Computed affinity changes in a nanobody against a DUF2795 domain-containing protein from Streptomyces

The target is a DUF2795 domain-containing protein from Streptomyces, and the binder is a nanobody, a single antibody domain of 123 residues. Every structure and every binding outcome described here is a prediction computed from models of the two proteins together; none is a measurement. Residues are numbered sequentially along each chain as shown.

Target sequence: MYLPVGPVRRADRQDHQDSEETAMASISPIDLQKALKGAEYPASRDDLVTLARDNGADDTLVEKLADAPTDEFDGPNDVQKAVFGNE

Starting nanobody: QVQLVETGGGLVQAGGSLRLSCVASGGTSSISAMGWFRQAPGKERDFVAGISIKSGFTYYQDSVKGRFTISRDNAKNTVYLQMNSLKPEDTAVYYCKAQVRIPGSRYDSVPVWGRGTLVTVSS

In silico complex, binder last:
């Protein structure tokens, strides 16, 4: 089956949170930043899943990346929304 | 095996609305995301909108933001695409896609596609 390359355009950037874990019981934006160290955008979902696993990310974070409905991310804002949005 | 059936396509005048439906059956507990892609004649199949099943995260192609809304029926394995303010450039075959997790894998998936439904926007 041919998978189309997603036409996903640039998304807003939201990596500038200063807070750490105290507001949450689980994963923080800093955890995501560490998980995606070395990412280059646009990036495929599968490549980001592999990268996050290689960087030692928590399994819950990796699952949220793997559950994204697009095959490709234009930037870190879209990735942050896939992990933290609608929680 | 997961199967997808699309309905709701048709002919509509510019500025009009359509609602597409995609019903998933078989093995549906393995579906991690669902979405819509479209293919106009002579063009590649492009992502339109999608939803992550567990989180409810929705994502849209920029050209449809504010006009299209993807939603999911909580009681059924059905996703909808509400298409408002339709334009002639929205004319395409619309395909439903399900991202199906491979048994025994936490992260790996395969796509399942519907047969598509034609949307024609005139004028």
């Amino acid at each position: 089956m041919y998978l189309p390359v997603g036409p996903v355009r640039r998304a807003d950037r939201q990596d500038h949170q200063d807070s750490e874990e105290t507001a949450m019981a689980s994963i923080s934006p800093i955890d995501l930043q560490k998980a995606l160290k070395g990412a280059e955008y646009p990036a495929s979902r599968d490549d980001l899943v592999t990268l996050a696993r290689d960087n030692g990310a928590d399994d819950t974070l990796v699952e949220k990346l793997a559950d994204a409905p697009t095959d490709e991310f234009d930037g870190p804002n879209d990735v942050q929304k896939a992990v933290f949005g609608n929680e | 095996q997961v199967q997808l059936v699309e309905t709701g396509g048709g002919l509509v005048q510019a500025g009009g609305s359509l609602r597409l439906s995609c019903v998933a059956s078989g093995g549906t507990s393995s579906i991690s995301a669902m979405g819509w892609f479209r293919q106009a004649p002579g063009k590649e199949r492009d992502f339109v909108a999608g939803i992550s099943i567990k989180s409810g995260f929705t994502y849209y192609q920029d050209s449809v933001k504010g006009r299209f809304t993807i939603s999911r029926d909580n009681a059924k394995n059905t996703v909808y695409l509400q298409m408002n303010s339709l334009k002639p450039e929205d004319t395409a075959v619309y395909y439903c896609k399900a991202q199906v997790r491979i048994p025994g894998s936490r992260y790996d998936s395969v796509p399942v596609w519907g047969r598509g439904t034609l949307v024609t926007v005139s004028s």

In its modelled complex, the starting design reaches the target with all three of its variable loops (CDRs) and part of its framework. In CDR3, Arg106 forms salt bridges with the target's Asp59 and Glu63, Arg101 pairs with Asp67, and Lys97 pairs with Asp71 while lying close to the like-charged Arg45. Tyr107 rests against Arg53, Val62, Glu63 and Ala66 and hydrogen-bonds to Asp59, while Gln99 hydrogen-bonds to Arg45 and to the backbone of Ala66. In CDR2, Lys54 pairs with Glu63, Ser52 hydrogen-bonds to the backbone of Asp67, Phe57 covers Pro69, Lys81 and Ala82, and Tyr59 contacts Thr70 and Asp78, with a hydrogen bond to the latter. Ala33 in CDR1 sits against Pro69, and Phe47 in the framework against Thr70.

The first mutant carries one CDR2 edit, serine 55 to glycine. It is expected to enhance affinity greatly, and it becomes the working design. Neither the serine nor the glycine holds a steady contact with the target, so the benefit does not come from a direct interaction. Instead the modelled pose shifts: Phe57 leaves Lys81 and settles on Phe84, Thr58 forms a backbone-to-backbone hydrogen bond with Asn86, and Ser52 packs against Asp67 rather than bonding to its backbone. Glycine's greater flexibility may permit this rearrangement.

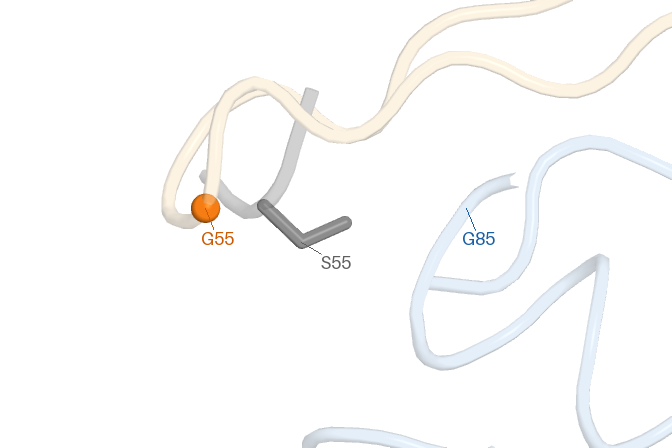
Serine 55 to glycine, with the old side chain in gray, the new residue in orange and the target's Gly85 in blue. These views use one predicted model apiece and draw its polar contacts as dashes; a bond that most other predictions lack is treated as absent in the text.

The next mutant pairs phenylalanine 57 to arginine in CDR2 with arginine 101 to serine in CDR3. It is expected to reduce affinity greatly, so the working design stays as it was. Phe57 lies on the target's Phe84, and Arg101 holds a salt bridge with Asp67. The model does not place either replacement reliably, so no new contacts can be read. Serine carries no charge and cannot restore the salt bridge, which probably contributes to the loss, but the two edits are not separated.

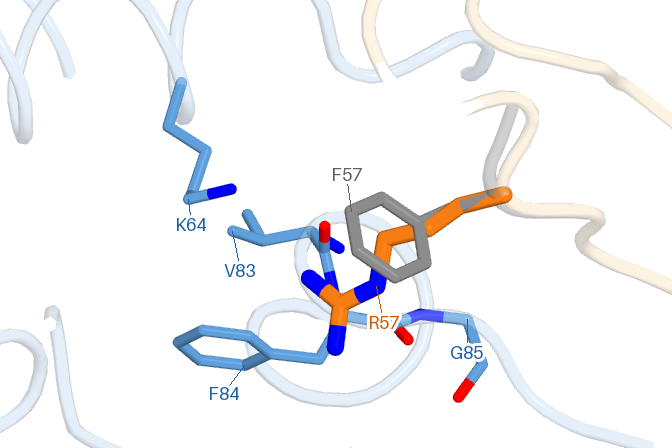
Phenylalanine 57 to arginine, laid onto the earlier design's pose, with the target's Lys64, Val83, Phe84 and Gly85.

Glycine 50 to tryptophan, in CDR2, is then combined with glutamine 99 to phenylalanine, in CDR3. Affinity is expected to fall greatly, and neither edit is kept. Gly50 only grazes Pro69, whereas Gln99 hydrogen-bonds to Arg45 and to the backbone of Ala66. The new residues have no dependable placement. A phenylalanine side chain cannot make the hydrogen bonds that glutamine made, a likely cost, though the large tryptophan could matter as much.

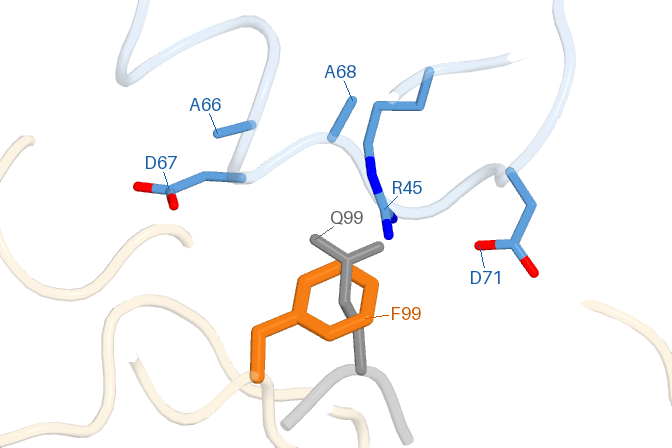
Glutamine 99 to phenylalanine, with the target's Arg45, Ala66, Asp67, Ala68 and Asp71.

Tyrosine 107 to phenylalanine, in CDR3, is tested alone. This mutant is expected to reduce affinity greatly, and tyrosine remains in the working design. Tyr107 packs against Val49, Arg53, Val62 and Glu63 and hydrogen-bonds to Asp59. Phe107 still covers most of that surface and also touches Asp59 and Ala66, but without the hydroxyl it loses the hydrogen bond. Farther away, Phe57 moves from Phe84 to Gly85, the Thr58 backbone bond to Asn86 disappears, Tyr59 leaves Thr70, and Lys65 comes near the like-charged Lys81. The lost hydrogen bond may contribute, but with so many other changes the contacts do not isolate its share.

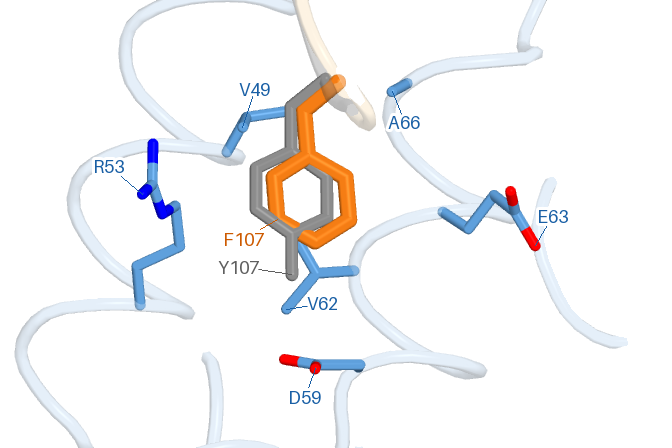
Tyrosine 107 to phenylalanine, with the target's Val49, Arg53, Asp59, Val62, Glu63 and Ala66.

Another mutant joins tyrosine 59 to threonine, in CDR2, with glutamine 99 to asparagine, in CDR3. It is expected to enhance affinity, and both edits enter the working design. Tyr59 packs against Thr70, Lys81, Ala82 and Asn86; the smaller Thr59 keeps Lys81 and Ala82 and hydrogen-bonds to the backbone of Lys81. Asn99 gives up glutamine's bonds to Arg45 and the Ala66 backbone for one to the backbone of Ala68. The binder's Asp62 also gains a salt bridge with Lys81, while Phe47 loses its contact with Thr70. The new polar and charged contacts plausibly outweigh those lost, but the gain belongs to the pair, not to either edit alone.

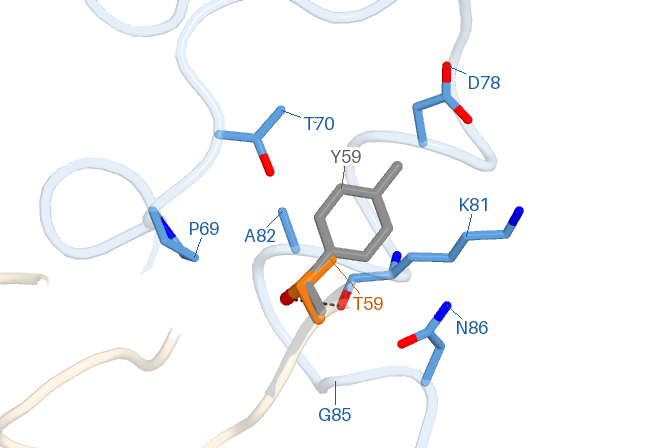
Tyrosine 59 to threonine, with the target's Pro69, Thr70, Asp78, Lys81, Ala82, Gly85 and Asn86.

Two small changes come together next: serine 32 to glycine in CDR1 and serine 52 to alanine in CDR2. The pair is expected to reduce affinity, though less severely than the large losses above, and the working design is unchanged. Ser32 makes only marginal contact with Ala66 and Asp67, and Gly32 keeps a trace of the latter. Ser52 packs against Asp67, while Ala52 hardly reaches it. The salt bridge between Lys54 and Glu63 is also lost, which is a reasonable explanation for at least part of the drop.

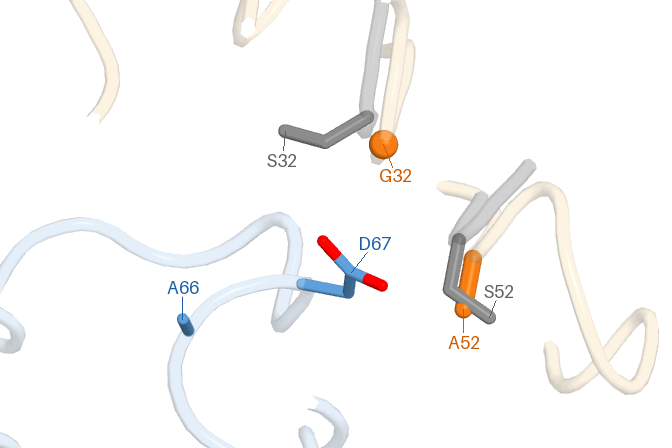
Serine 52 to alanine and serine 32 to glycine, with the target's Ala66 and Asp67.

A further mutant places two aromatic residues, through serine 32 to tyrosine in CDR1 and threonine 59 to tyrosine in CDR2. It is expected to reduce affinity greatly, and neither edit is adopted. The working design has Thr59 bonded to the backbone of Lys81 and packed on Lys81 and Ala82, with Ser32 at the margin near Ala66 and Asp67. Neither tyrosine is placed with confidence. Crowding from the two larger side chains is possible, but the model does not show it directly.

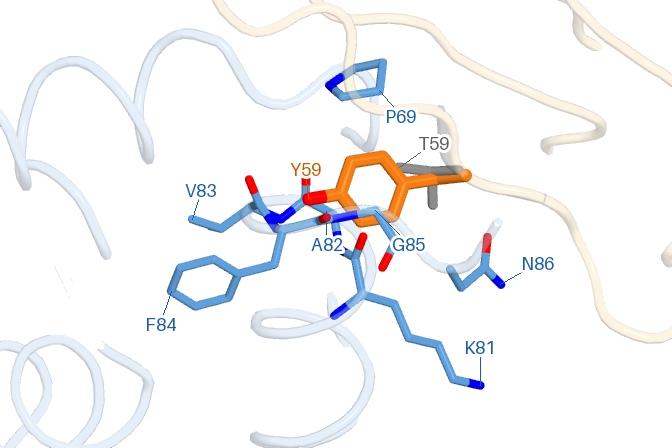
Threonine 59 to tyrosine, laid onto the earlier design's pose, with the target's Pro69, Lys81, Ala82, Val83, Phe84, Gly85 and Asn86.

Histidine is tried at two CDR2 positions at once: phenylalanine 57 to histidine and threonine 59 to histidine. Affinity is expected to fall greatly, so Phe57 and Thr59 stay. His57 still covers Phe84, adds Gly85 and hydrogen-bonds to the Phe84 backbone. His59 touches Thr70 and Lys81 but loses threonine's bond to the Lys81 backbone. Although Phe47 regains Thr70, Tyr60 leaves Glu87 and Lys65 loses its hydrogen bond to the Asn86 backbone. The losses near the end of the target chain may outweigh the local gains, but the contacts give no clear reason for so large an effect.

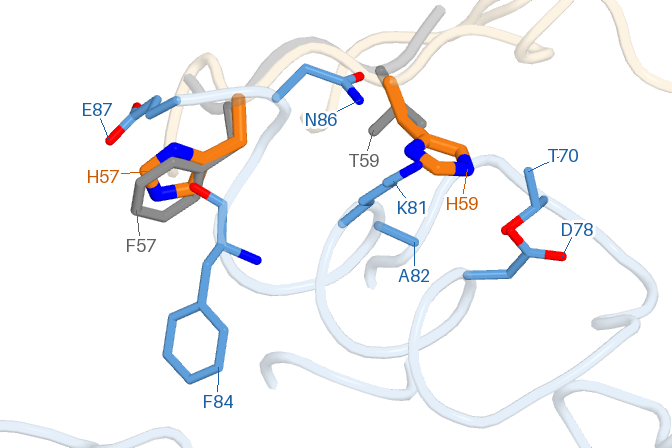
Threonine 59 to histidine and phenylalanine 57 to histidine, with the target's Thr70, Asp78, Lys81, Ala82, Phe84, Asn86 and Glu87.

Phenylalanine 57 to asparagine is a single edit in CDR2. It is expected to reduce affinity greatly and is not carried forward. Phe57 lies against Phe84, an apolar partner; Asn57 has no reliable modelled position. Exchanging an apolar side chain for a polar amide probably suits this surface poorly.

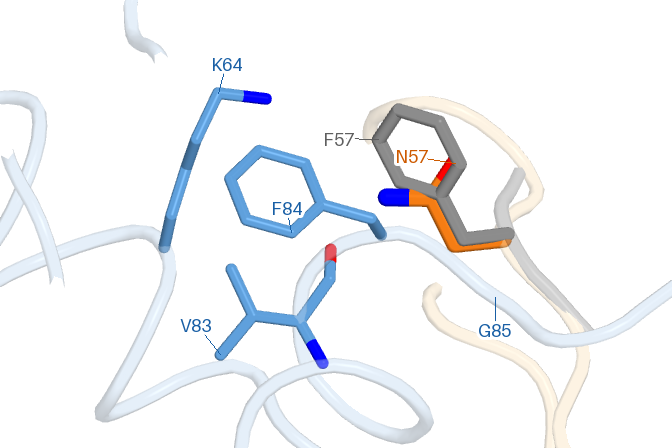
Phenylalanine 57 to asparagine, laid onto the earlier design's pose, with the target's Lys64, Val83, Phe84 and Gly85.

The same CDR2 edit, phenylalanine 57 to asparagine, is now joined by tyrosine 107 to phenylalanine in CDR3. This mutant too is expected to reduce affinity greatly, leaving the working design in place. Here the pose shifts and the model does place Asn57, which hydrogen-bonds to the backbone of Ala82 and Val83 but no longer packs on Phe84. Phe107 keeps Arg53, Val62, Glu63 and Ala66 but loses Val49 and the hydrogen bond to Asp59. Ser52 leaves Asp67, Thr59 loses its bond to the Lys81 backbone, and Tyr60 leaves Glu87. Asparagine's new hydrogen bonds apparently do not make up for these combined losses.

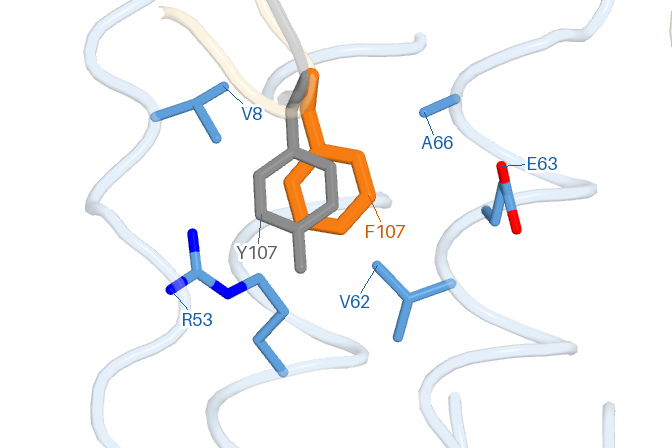
Tyrosine 107 to phenylalanine, with the old binder laid onto the new pose and the target's Val8, Arg53, Val62, Glu63 and Ala66.

Glycine 50 to histidine and serine 52 to aspartate, both in CDR2, form another pair. It is expected to reduce affinity greatly, and both original residues remain. Gly50 has slight contact with Pro69, and Ser52 packs against Asp67. Neither replacement is modelled in a trustworthy position. Aspartate would bring a negative charge toward the target's own Asp67, so repulsion is a likely contributor, although the histidine may also do harm.

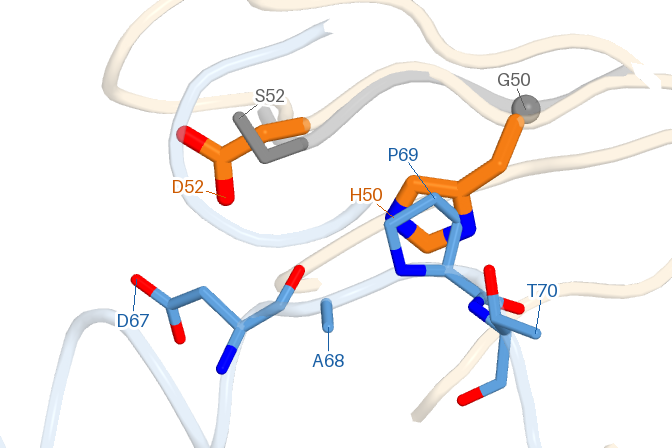
Serine 52 to aspartate and glycine 50 to histidine, laid onto the earlier design's pose, with the target's Asp67, Ala68, Pro69 and Thr70.

Phenylalanine 57 to serine again tests CDR2 with a single edit. It is expected to reduce affinity greatly, and phenylalanine is retained. Serine is small and polar, and the model gives it no secure position in place of the ring that lies on Phe84. Loss of apolar cover is the probable reason.

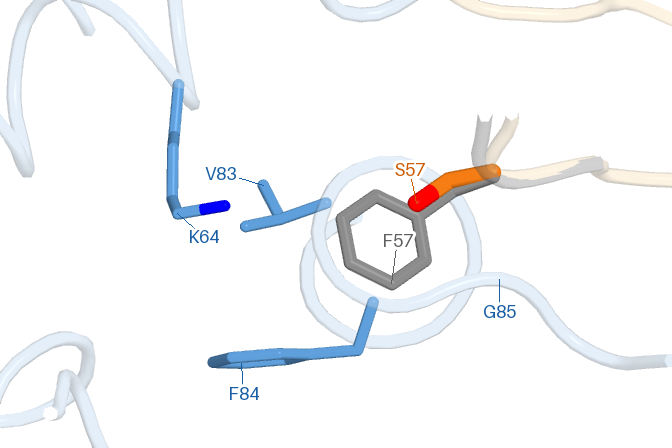
Phenylalanine 57 to serine, laid onto the earlier design's pose, with the target's Lys64, Val83, Phe84 and Gly85.

The next pair is phenylalanine 57 to valine, in CDR2, and tyrosine 107 to phenylalanine, in CDR3. It is expected to enhance affinity, and both edits join the working design. Val57, though smaller, still packs on Phe84. Phe107 loses the hydrogen bond to Asp59 but touches that residue while keeping Val49, Arg53, Val62, Glu63 and Ala66. Phe47 also gains Thr70. Retained apolar contact at both positions may explain why this pair is tolerated, but the contacts do not show which edit brings the improvement.

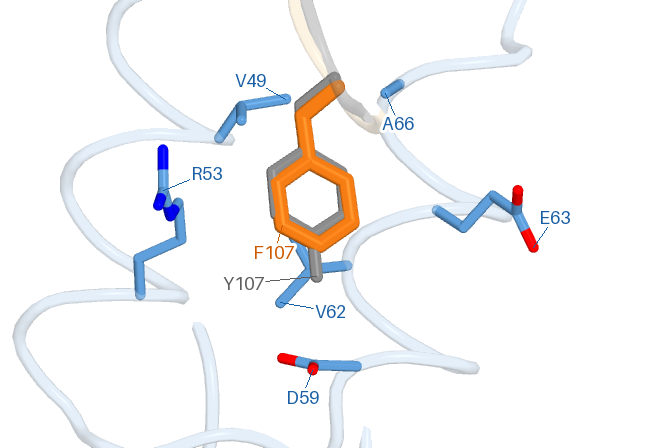
Tyrosine 107 to phenylalanine, with the target's Val49, Arg53, Asp59, Val62, Glu63 and Ala66.

Threonine 58 to tryptophan in CDR2 accompanies arginine 101 to tyrosine in CDR3. Affinity is expected to fall greatly, and the working design keeps Thr58 and Arg101. Trp58 preserves the backbone-to-backbone hydrogen bond with Asn86. Tyr101 makes a hydrogen bond to Asp67 where arginine makes a salt bridge, and Ser52 loses its packing on the same aspartate. Loss of arginine's positive charge probably weakens the hold on Asp67, but tryptophan's part remains unknown.

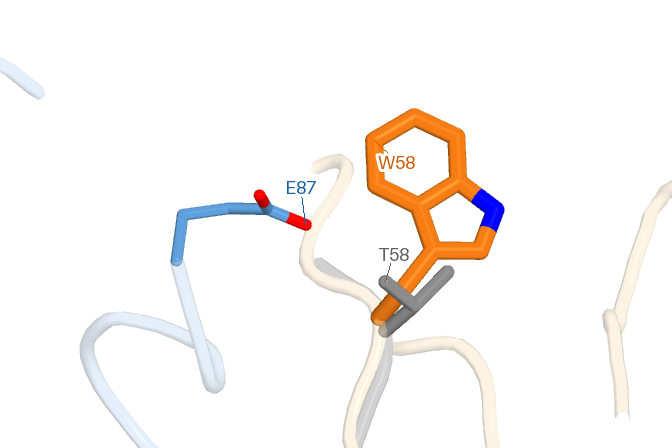
Threonine 58 to tryptophan, with the target's Glu87.

Alanine 33 to phenylalanine, in CDR1, is paired with serine 52 to aspartate, in CDR2. The mutant is expected to reduce affinity greatly, and neither edit is accepted. Ala33 rests on Pro69 and Ser52 on Asp67, but the model cannot settle either replacement. Like charge between Asp52 and the target's Asp67 is again a plausible problem, with the bulkier Phe33 a possible second one.

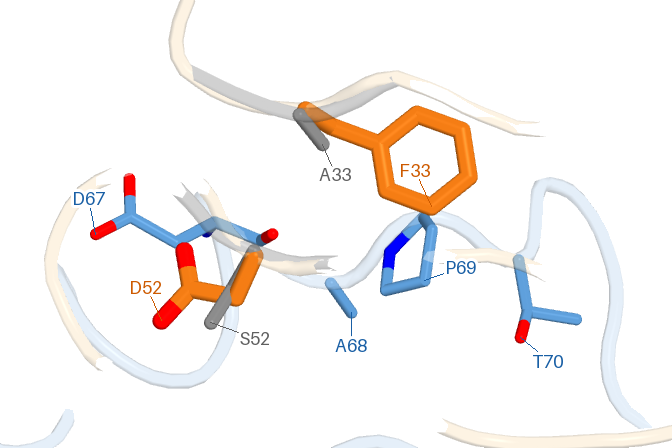
Alanine 33 to phenylalanine and serine 52 to aspartate, laid onto the earlier design's pose, with the target's Asp67, Ala68, Pro69 and Thr70.

Threonine 59 to leucine, a lone CDR2 edit, follows. It is expected to reduce affinity, though not drastically, and threonine stays. Leu59 packs against Pro69, Thr70 and Lys81, but it gives up contact with Ala82 and the hydrogen bond to the Lys81 backbone; Phe47 also leaves Pro69. Leucine's side chain cannot hydrogen-bond, which probably accounts for some of the loss.

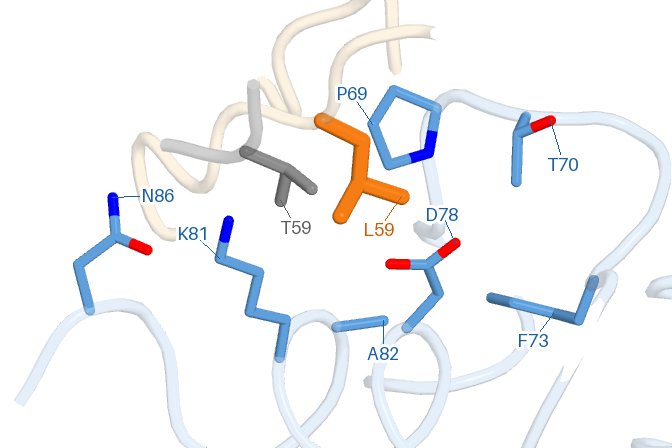
Threonine 59 to leucine, with the target's Pro69, Thr70, Phe73, Asp78, Lys81, Ala82 and Asn86.

Serine 32 to tyrosine and threonine 59 to tyrosine are tested together again, now with Val57 and Phe107 in the working design. The pair is still expected to reduce affinity greatly, and it is left out. As before, neither tyrosine finds a dependable position, while the working design keeps threonine's bond to the Lys81 backbone. Excess bulk remains a possible cause, not one the contacts demonstrate.

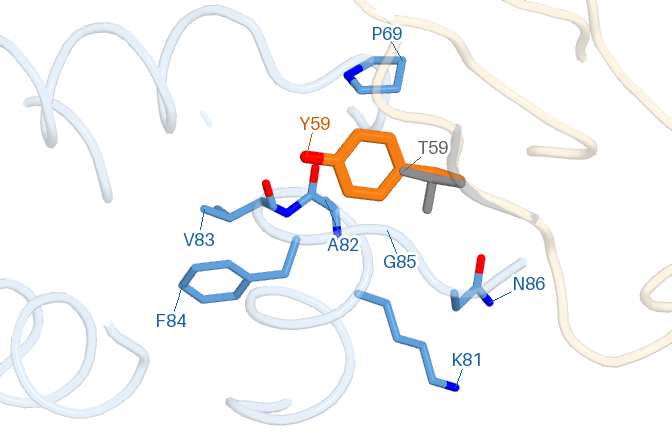
Threonine 59 to tyrosine, laid onto the earlier design's pose, with the target's Pro69, Lys81, Ala82, Val83, Phe84, Gly85 and Asn86.

The best design overall is therefore the one carrying glycine 55, threonine 59, asparagine 99, valine 57 and phenylalanine 107. Its affinity is predicted to be far better than that of the starting nanobody.

Final nanobody: QVQLVETGGGLVQAGGSLRLSCVASGGTSSISAMGWFRQAPGKERDFVAGISIKGGVTTYQDSVKGRFTISRDNAKNTVYLQMNSLKPEDTAVYYCKANVRIPGSRFDSVPVWGRGTLVTVSS

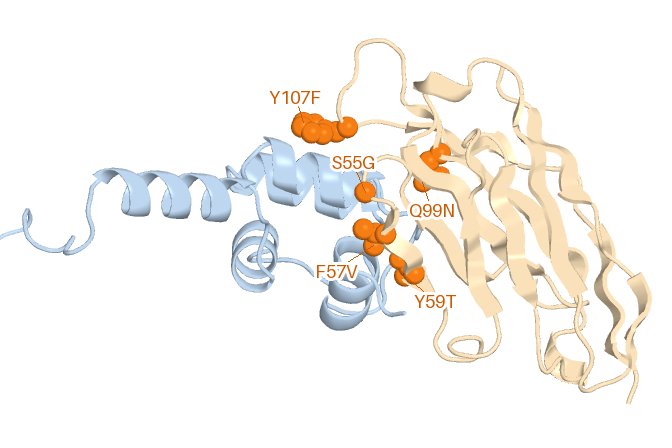
The whole final complex, with the target in pale blue, the binder in pale orange and the side chains that differ from the start as orange spheres.

Taken together, the predictions favor a binder that matches three kinds of surface on this target. The first is acidic. Arg106 pairs with Asp59 and Glu63, Lys54 with Glu63, Arg101 with Asp67 and Lys97 with Asp71, so positively charged side chains suit these positions. Both mutants that replace Arg101 do badly, though each carries a second edit. Ser52 lies beside Asp67, and both pairs that put aspartate there fare much worse, so a negative charge is best avoided.

The second surface is apolar, centered on Phe84. Position 57 favors an apolar side chain: asparagine and serine each fail alone, arginine and histidine fail in pairs, and valine succeeds alongside phenylalanine 107. Position 107 needs an aromatic ring across Val49, Arg53, Val62 and Ala66, but the choice between tyrosine and phenylalanine depends on the rest of the design. Phenylalanine is unfavorable in the earlier background and with asparagine 57, yet acceptable with valine 57.

The third is exposed backbone. Thr59 reaches that of Lys81 and Asn99 that of Ala68, so small polar side chains suit both positions; leucine at 59 is worse, and phenylalanine at 99 fails in a pair. Glycine at 55 is favored over serine without touching the target. Large side chains at 32, 33 and 50 appear only in failing pairs, which advises caution rather than proving them harmful.